# Redesigning a nanobody against a Bacteroidota GTP cyclohydrolase

Target, GTP cyclohydrolase from Bacteroidota: MAFIFPKTLEECFKQIDGFWHDSIKVKVKQWTEDEFSGKAHHGFGMWLRNNWQLWGGSRLSKYFNNLGIFHPDDMSGIILDSYHRYLTGKEIKLEEQINFYQEYWRNANEQNKKK

Starting nanobody, numbered sequentially along the chain: QVQLVETGGGSVQAGDSLTLSCAASERIDSFLVLGWYRQVPGKEREPVAALAVRTGETNYADSVEGRFTISRDNAKNTMYLRMSSLKPEDTAVYYCAALVYDEDNLAPQYWGQGTQVTVSS

Co-folded model of the target and the binder:
Amino acid sequence: MAFIFPKTLEECFKQIDGFWHDSIKVKVKQWTEDEFSGKAHHGFGMWLRNNWQLWGGSRLSKYFNNLGIFHPDDMSGIILDSYHRYLTGKEIKLEEQINFYQEYWRNANEQNKKK
Amino acid sequence: QVQLVETGGGSVQAGDSLTLSCAASERIDSFLVLGWYRQVPGKEREPVAALAVRTGETNYADSVEGRFTISRDNAKNTMYLRMSSLKPEDTAVYYCAALVYDEDNLAPQYWGQGTQVTVSS
């Protein structure tokens, strides 16, 4: 596989799926989504954010911006959760994930106003 | 902890070739991705080349495509960047990097200390 900068969520899956031996995928499938995302956040998630240029200016960051997601941590969170769902045969439910992060930032902003 | 050590940097003339080496403290055939990055002072570190260990597939930044080649020698535990047709714009500190499976942190990335490449016109 050419190590191409992915432009969409589906391209992210194809690239991530190419990194792991089947024995690693078997282990990952045994984790819950939260366990996978928690384990990945500082290691693999950081690699995704830096190597796929999620801090800005990339087509992938623009893909997420068009969906209403602006923070690179949220972008990598969506990628990781969605990849685990893809790997375990579950629905991605991308709109629900987007709504979760948008509500998180709305609530954080309102808490700051009240404090 | 994975340690990576770059060697082979130096000063060359435009049009010359240079090969960088990166020795790893652990078996590179167990890593996920091997990579080279570079950094010009005052700019962010940028990816140059990557190799997916499982498939052998490679990728390159547009600015180096056709001129640079990433490779590895599993027996020597070493990855390489062969740079040909060097340009003054290739002047930078070059870093090797490895994405490594770890069950606790999944896939942390490790970095070398960097080696300077200077290309004179």

All structures and binding outcomes here come from computation, and none was measured.

## 1. Positions 99 and 109

The CDR3 substitutions p.Leu99Met and p.Gln109Arg were predicted to destabilize the starting complex. The binder's Leu99 had rested against target Phe44 and Trp47, and its Gln109 against Trp47. The variant could not be placed reliably, and neither substitution could be singled out.

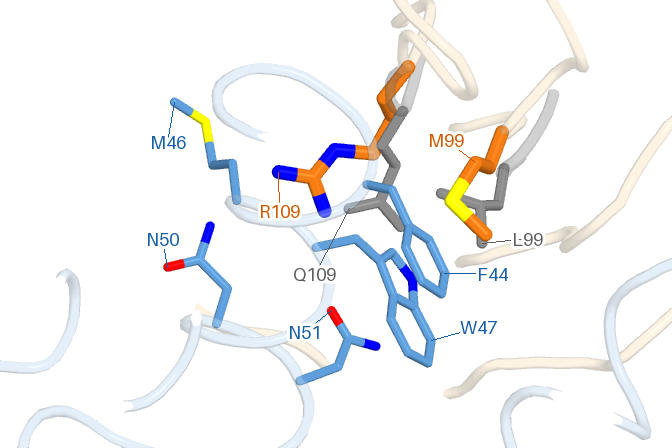
Substitutions p.Leu99Met and p.Gln109Arg near target Phe44 and Trp47, with old side chains gray, new ones orange and target residues blue. Dashes in these pictures mark polar contacts in a single prediction; the text counts only contacts that most of the models share.

## 2. Position 108

With p.Pro108Lys in CDR3, predicted affinity was higher than at the start. The proline had only grazed target Gly43, and the lysine found no lasting partner. Removing proline's constraint may have let the loop resettle: a backbone hydrogen bond with target Phe44 passed from binder Ala107 to Asn105. This became the best design so far.

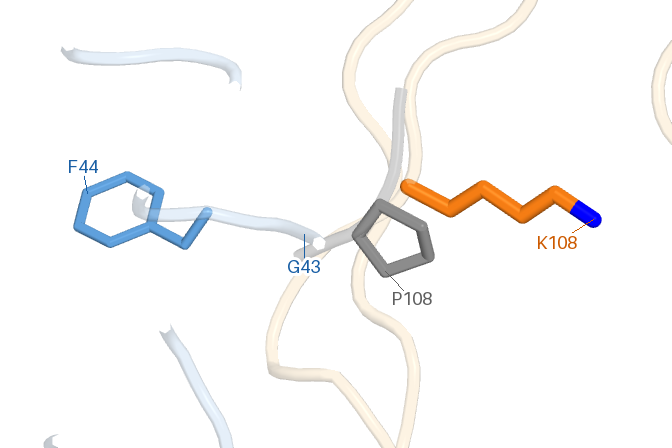
Substitution p.Pro108Lys beside target Gly43 and Phe44.

## 3. Position 101

The CDR3 substitution p.Tyr101Asn scored below design 2. The tyrosine had lain against target Ile24, which the smaller, polar asparagine hardly reached, and binder Asn105 lost its backbone bond with target Phe44. Tyrosine stayed.

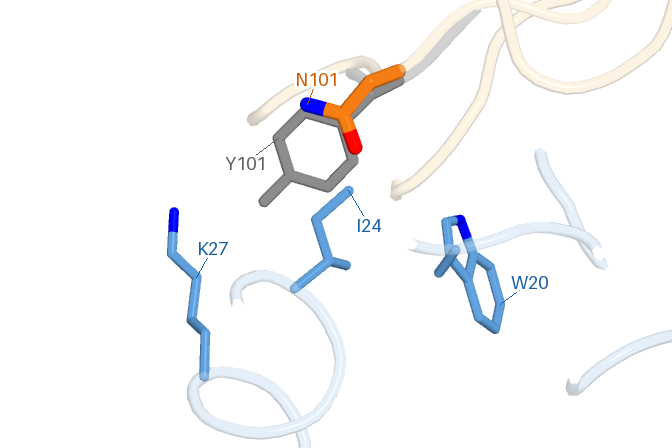
Substitution p.Tyr101Asn near target Trp20, Ile24 and Lys27.

## 4. Positions 33 and 101

The modelled interface deteriorated when p.Val33Leu in CDR1 accompanied p.Tyr101Asn. Leucine met target Phe19 and Trp47 as valine had, while asparagine again scarcely reached target Ile24. Binder Arg54 also lost contact with target Gly18. Both substitutions were dropped.

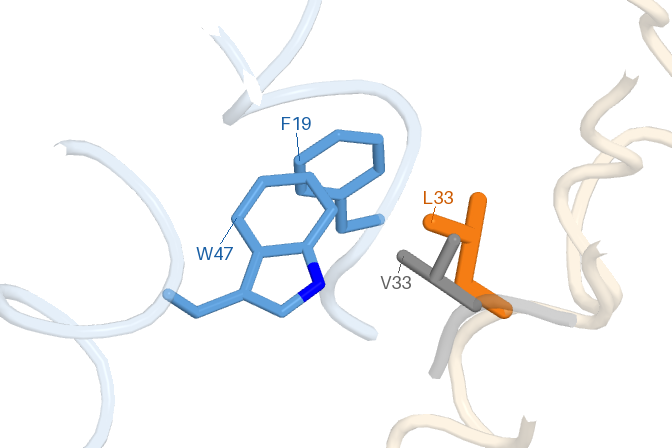
Substitution p.Val33Leu against target Phe19 and Trp47.

## 5. Positions 32, 57 and 105

Together, p.Leu32Asn, p.Glu57Arg and p.Asn105Gln were predicted to be tolerated, scoring about level with design 2. In the binder, Asn32 added a hydrogen bond to the backbone of target Phe19, Arg57 brushed target Gln15, and Gln105 reached target Gly43. Losses, including the salt bridge from binder Glu103 to target Lys27, may have offset these gains. Design 2 remained the best so far.

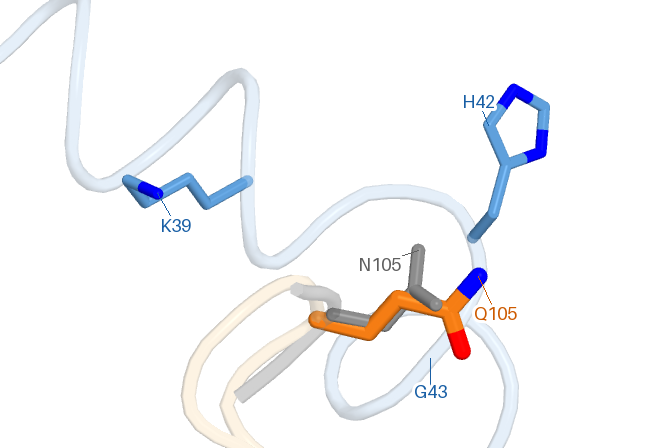
Substitution p.Asn105Gln beside target Lys39, His42 and Gly43.

## 6. Position 103

Predicted affinity was essentially unchanged by p.Glu103Asp in CDR3. The shorter acid kept the salt bridge with target Lys27, suggesting that either length could serve. Glutamate was retained.

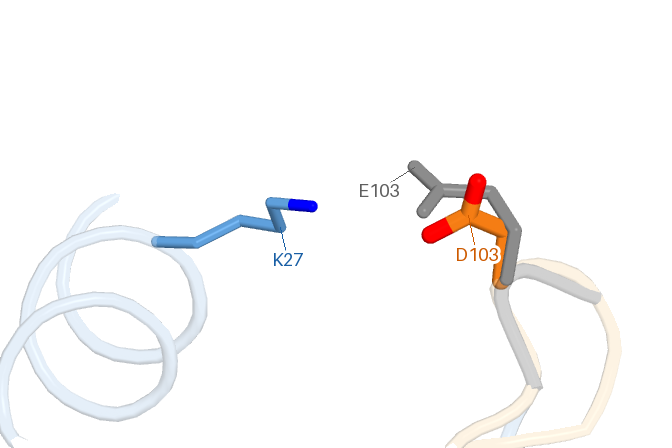
Substitution p.Glu103Asp facing target Lys27.

## 7. Positions 57, 105 and 106

The combination of p.Glu57Arg, p.Asn105Gln and p.Leu106Ile was predicted to stabilize the complex. In CDR2, Arg57 lay against target Phe3 and Gln15, where glutamate had no steady partner. In CDR3, Gln105 added contact with target Gly43. Ile106 kept leucine's contacts with target Trp20, Trp31, Phe36 and Ala40 and also reached Lys39 and Phe44.

Isoleucine's branching may have suited this aromatic-rich patch, although the gain belonged to the set as a whole. All three were carried forward in the new best design so far.

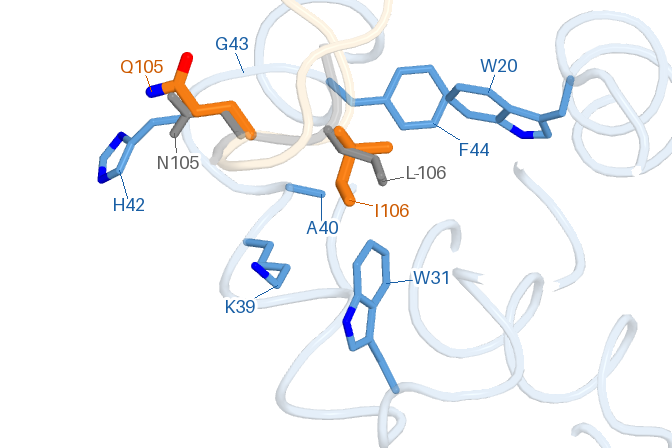
Substitutions p.Leu106Ile and p.Asn105Gln among target Trp20, Trp31, Lys39, Gly43 and Phe44.

## 8. Position 105

Predicted affinity was lower with p.Gln105Asp than in design 7. Aspartate preserved the backbone bond with target Phe44 but lost contact with Gly43. Its shorter reach or its charge may have been responsible, and glutamine stayed.

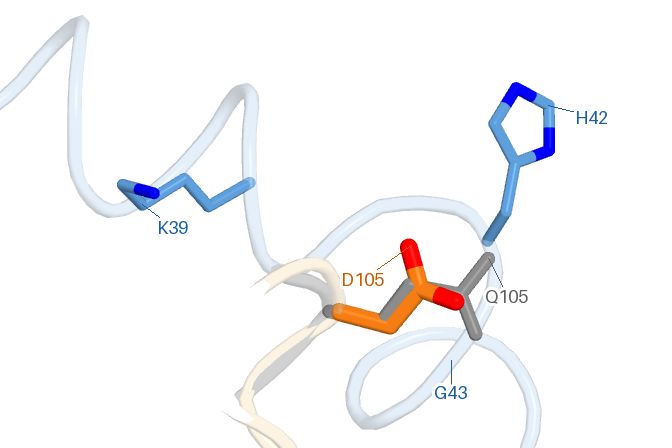
Substitution p.Gln105Asp near target Lys39, His42 and Gly43.

## 9. Position 32

In CDR1, p.Leu32Ile was predicted to be damaging and was set aside. Isoleucine touched target Phe19 as well as leucine's partner Trp20. However, binder Pro47 lost target Asn51 and Gln53, and binder Asn59 lost a hydrogen bond to target Gln15. The local gain may have come with an unfavorable shift in docking.

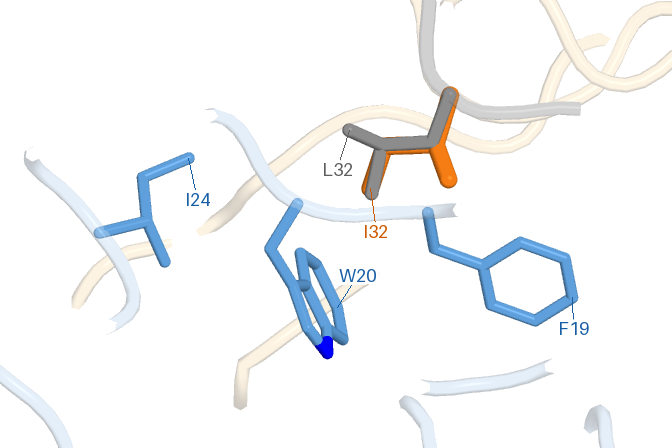
Substitution p.Leu32Ile beside target Phe19, Trp20 and Ile24.

## 10. Position 101

Introduced into design 7, p.Tyr101Asn scored far below it. Asparagine did reach target Ile24 here, but binder Pro47, Arg57 and Tyr60 lost contacts with target Phe5, Phe3 and Ala2, respectively. Local contacts did not explain so large a drop, though the ring may have helped steady the whole pose. Tyrosine was kept.

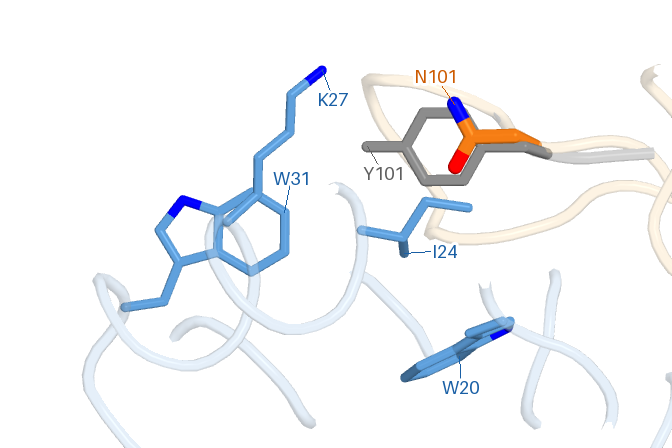
Substitution p.Tyr101Asn near target Trp20, Ile24, Lys27 and Trp31.

## 11. Position 99

On its own, p.Leu99Met was predicted to destabilize the complex. Methionine kept target Phe44 and Trp47 and added Phe19, but binder Gln109 left Trp47 and binder Tyr60 lost its hold on target Ala2 and Phe3. The more compact leucine probably fitted better between the rings, and it stayed.

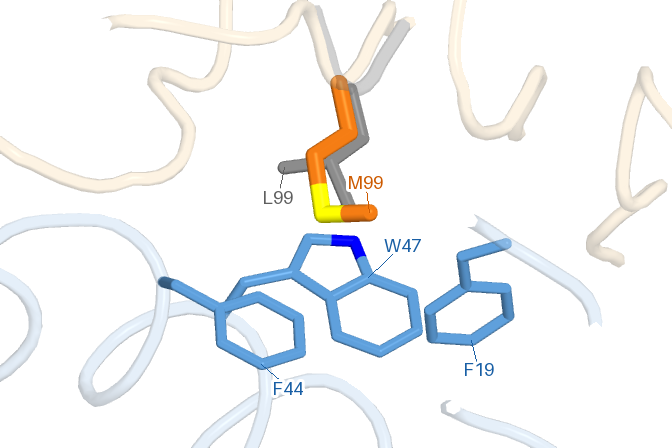
Substitution p.Leu99Met among target Phe19, Phe44 and Trp47.

## 12. Positions 57, 105 and 106

The modelled interface deteriorated with p.Arg57Glu, p.Gln105Tyr and p.Ile106Leu. The binder's Glu57 gave up target Phe3 and Gln15, its Tyr105 lost Gly43, and its Leu106 lost Lys39. Each shed something, so none could take the blame alone. Design 7 remained the best so far.

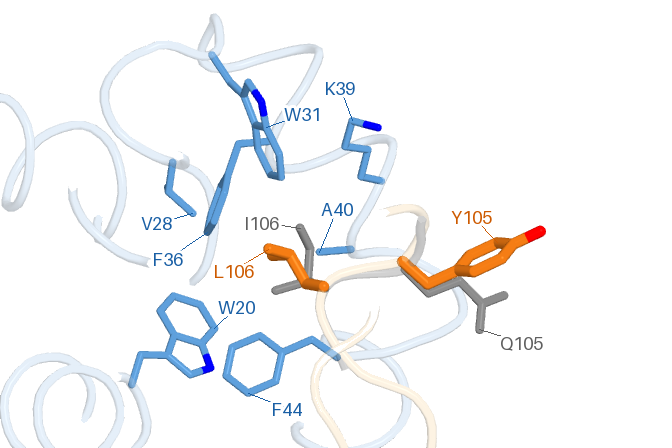
Substitutions p.Ile106Leu and p.Gln105Tyr near target Trp20, Trp31, Lys39 and Phe44.

## 13. Position 32

By itself, p.Leu32Asn was predicted to be advantageous. Asparagine kept leucine's contact with target Trp20 and hydrogen-bonded to the backbone of Phe19, something neither leucine's nor isoleucine's side chain can do. That bond plausibly drove the gain. Binder Glu103 meanwhile traded its salt bridge with target Lys27 for a backbone hydrogen bond to target Lys39. This became the best design so far.

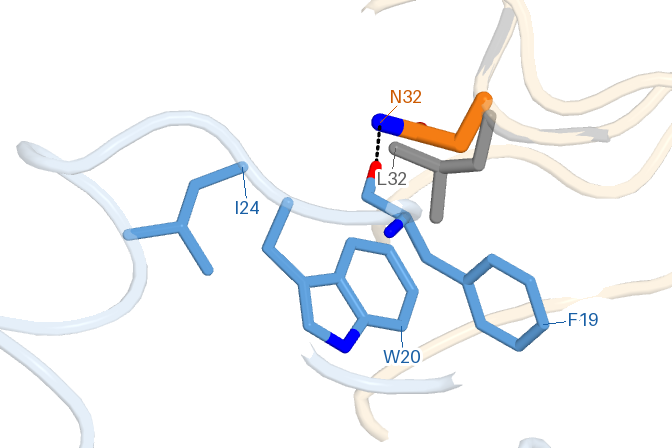
Substitution p.Leu32Asn beside target Phe19, Trp20 and Ile24.

## 14. Position 54

The CDR2 substitution p.Arg54Gln scored below design 13. Arginine had hydrogen-bonded to the backbone of target Asp17 and Trp20 and touched Gly18 and His21, whereas glutamine engaged only His21. Arginine's reach and hydrogen-bond donors apparently outweighed any repulsion from nearby target Lys25, and it was retained.

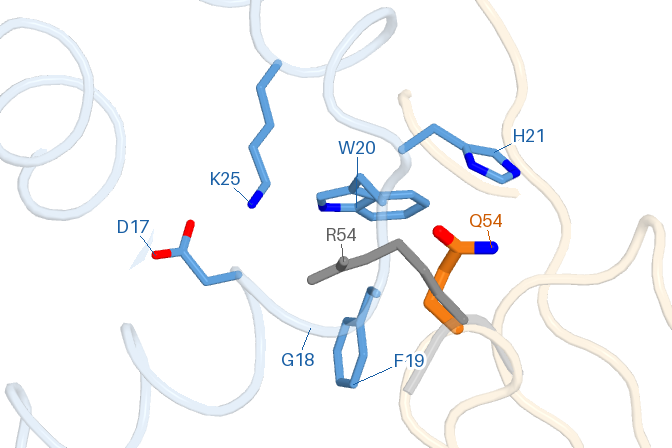
Substitution p.Arg54Gln near target Asp17, Trp20, His21 and Lys25.

## 15. Positions 99 and 106

Predicted affinity was far lower with p.Leu99Arg and p.Ile106Leu, and both were discarded. No dependable binding arrangement emerged. Leucine at binder position 106 had been compatible with docking before, so a charge placed against target Phe44 and Trp47 was the likelier cause, though it was not tested alone.

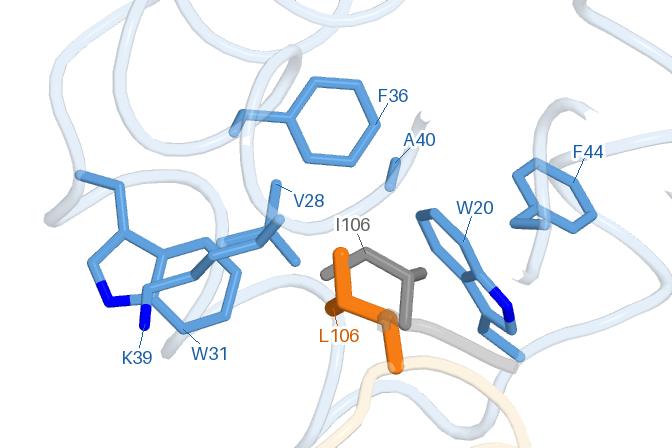
Substitution p.Ile106Leu near target Trp31, Phe36, Ala40 and Phe44.

## 16. Positions 57 and 105

Pairing p.Arg57Tyr with p.Gln105Ile was predicted to be severely damaging. Binder Arg57 had contacted target Phe3, and binder Gln105 had met target Gly43 and Phe44. The variant's placement was too uncertain to show what happened at either site. Design 13 remained the best so far.

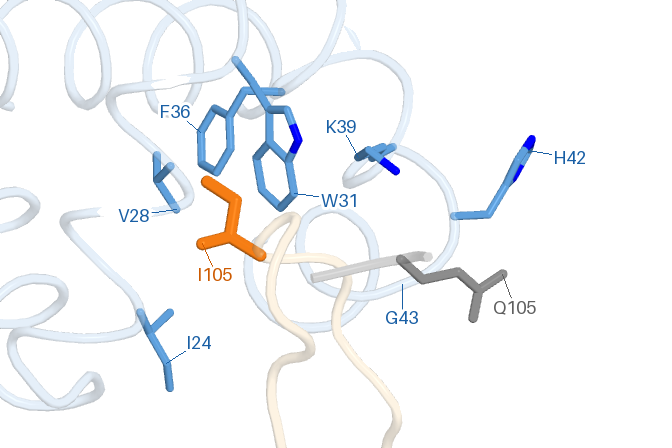
Substitution p.Gln105Ile, with the variant laid onto the earlier design's pose, near target Lys39, His42 and Gly43.

## 17. Positions 55 and 58

The modelled interface improved with p.Thr55Val and p.Thr58Pro in CDR2. Valine kept threonine's contact with target Gly18. Proline, which has no backbone NH, rested against target Phe3 where threonine had made a backbone hydrogen bond. In the framework, Tyr60 gained a backbone bond with target Phe5, and Glu65 reached target Ile4. The pair may have seated the target's N-terminal segment more snugly, and both entered the new best design so far.

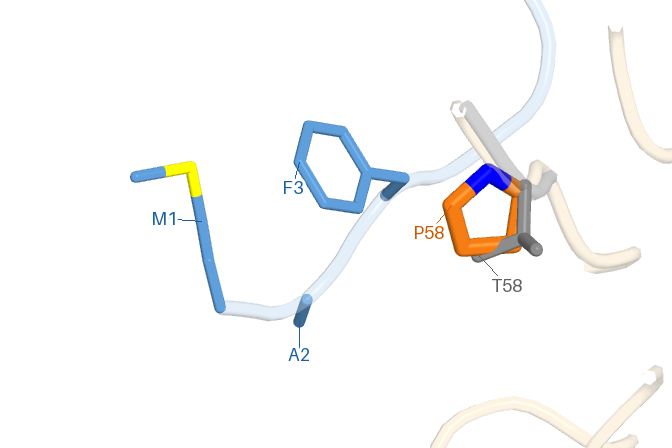
Substitution p.Thr58Pro beside target Met1, Ala2 and Phe3.

## 18. Positions 54, 99 and 105

A design carrying p.Arg54His, p.Leu99Trp and p.Gln105Leu scored far below design 17 and was not kept. It yielded no trustworthy model of the complex. Histidine may have been too short for arginine's backbone bonds, or tryptophan too bulky beside target Phe44 and Trp47, but the three effects could not be separated.

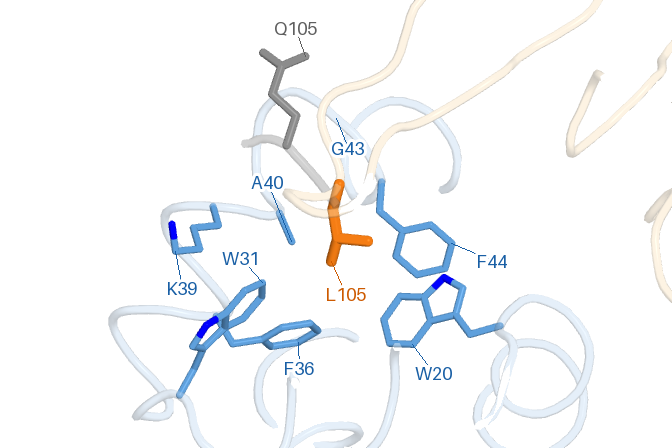
Substitution p.Gln105Leu near target Lys39, Gly43 and Phe44.

## What this target wants from a binder

Design 17 was the best overall, with a confidently modelled interface and predicted affinity far above the start. It carried p.Leu32Asn, p.Thr55Val, p.Glu57Arg, p.Thr58Pro, p.Asn105Gln, p.Leu106Ile and p.Pro108Lys.

Final sequence: QVQLVETGGGSVQAGDSLTLSCAASERIDSFNVLGWYRQVPGKEREPVAALAVRVGRPNYADSVEGRFTISRDNAKNTMYLRMSSLKPEDTAVYYCAALVYDEDQIAKQYWGQGTQVTVSS

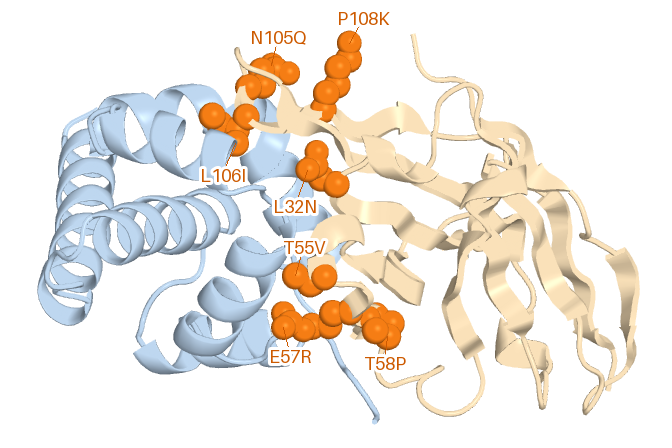
The final complex, with the target pale blue, the binder pale orange and side chains differing from the start as orange spheres.

The predictions favored nonpolar CDR3 side chains against the target's hydrophobic residues: binder Leu99 on Phe44 and Trp47, Tyr101 on Trp20 and Ile24, and Ile106 among Trp31, Phe36, Ala40 and Phe44. They also favored hydrogen bonds to the target's backbone, from binder Asn32 to Phe19 and from binder Arg54 to Asp17 and Trp20. Glutamine suited binder position 105 beside target Gly43, while binder Pro58, Asn59 and Tyr60 held the target's Phe3 to Phe5 segment.

Within the binder, lysine was preferred to proline at 108, and either acid served at 103. Val55, Arg57, Pro58 and Ile106 earned support only in combinations. The predictions argued against isoleucine at 32, glutamine at 54, methionine at 99, asparagine at 101 and aspartate at 105. Less certainly, they disfavored charge or extra bulk at 99 and hydrophobic residues at 105. An added local contact was no guarantee of higher predicted affinity when contacts elsewhere gave way.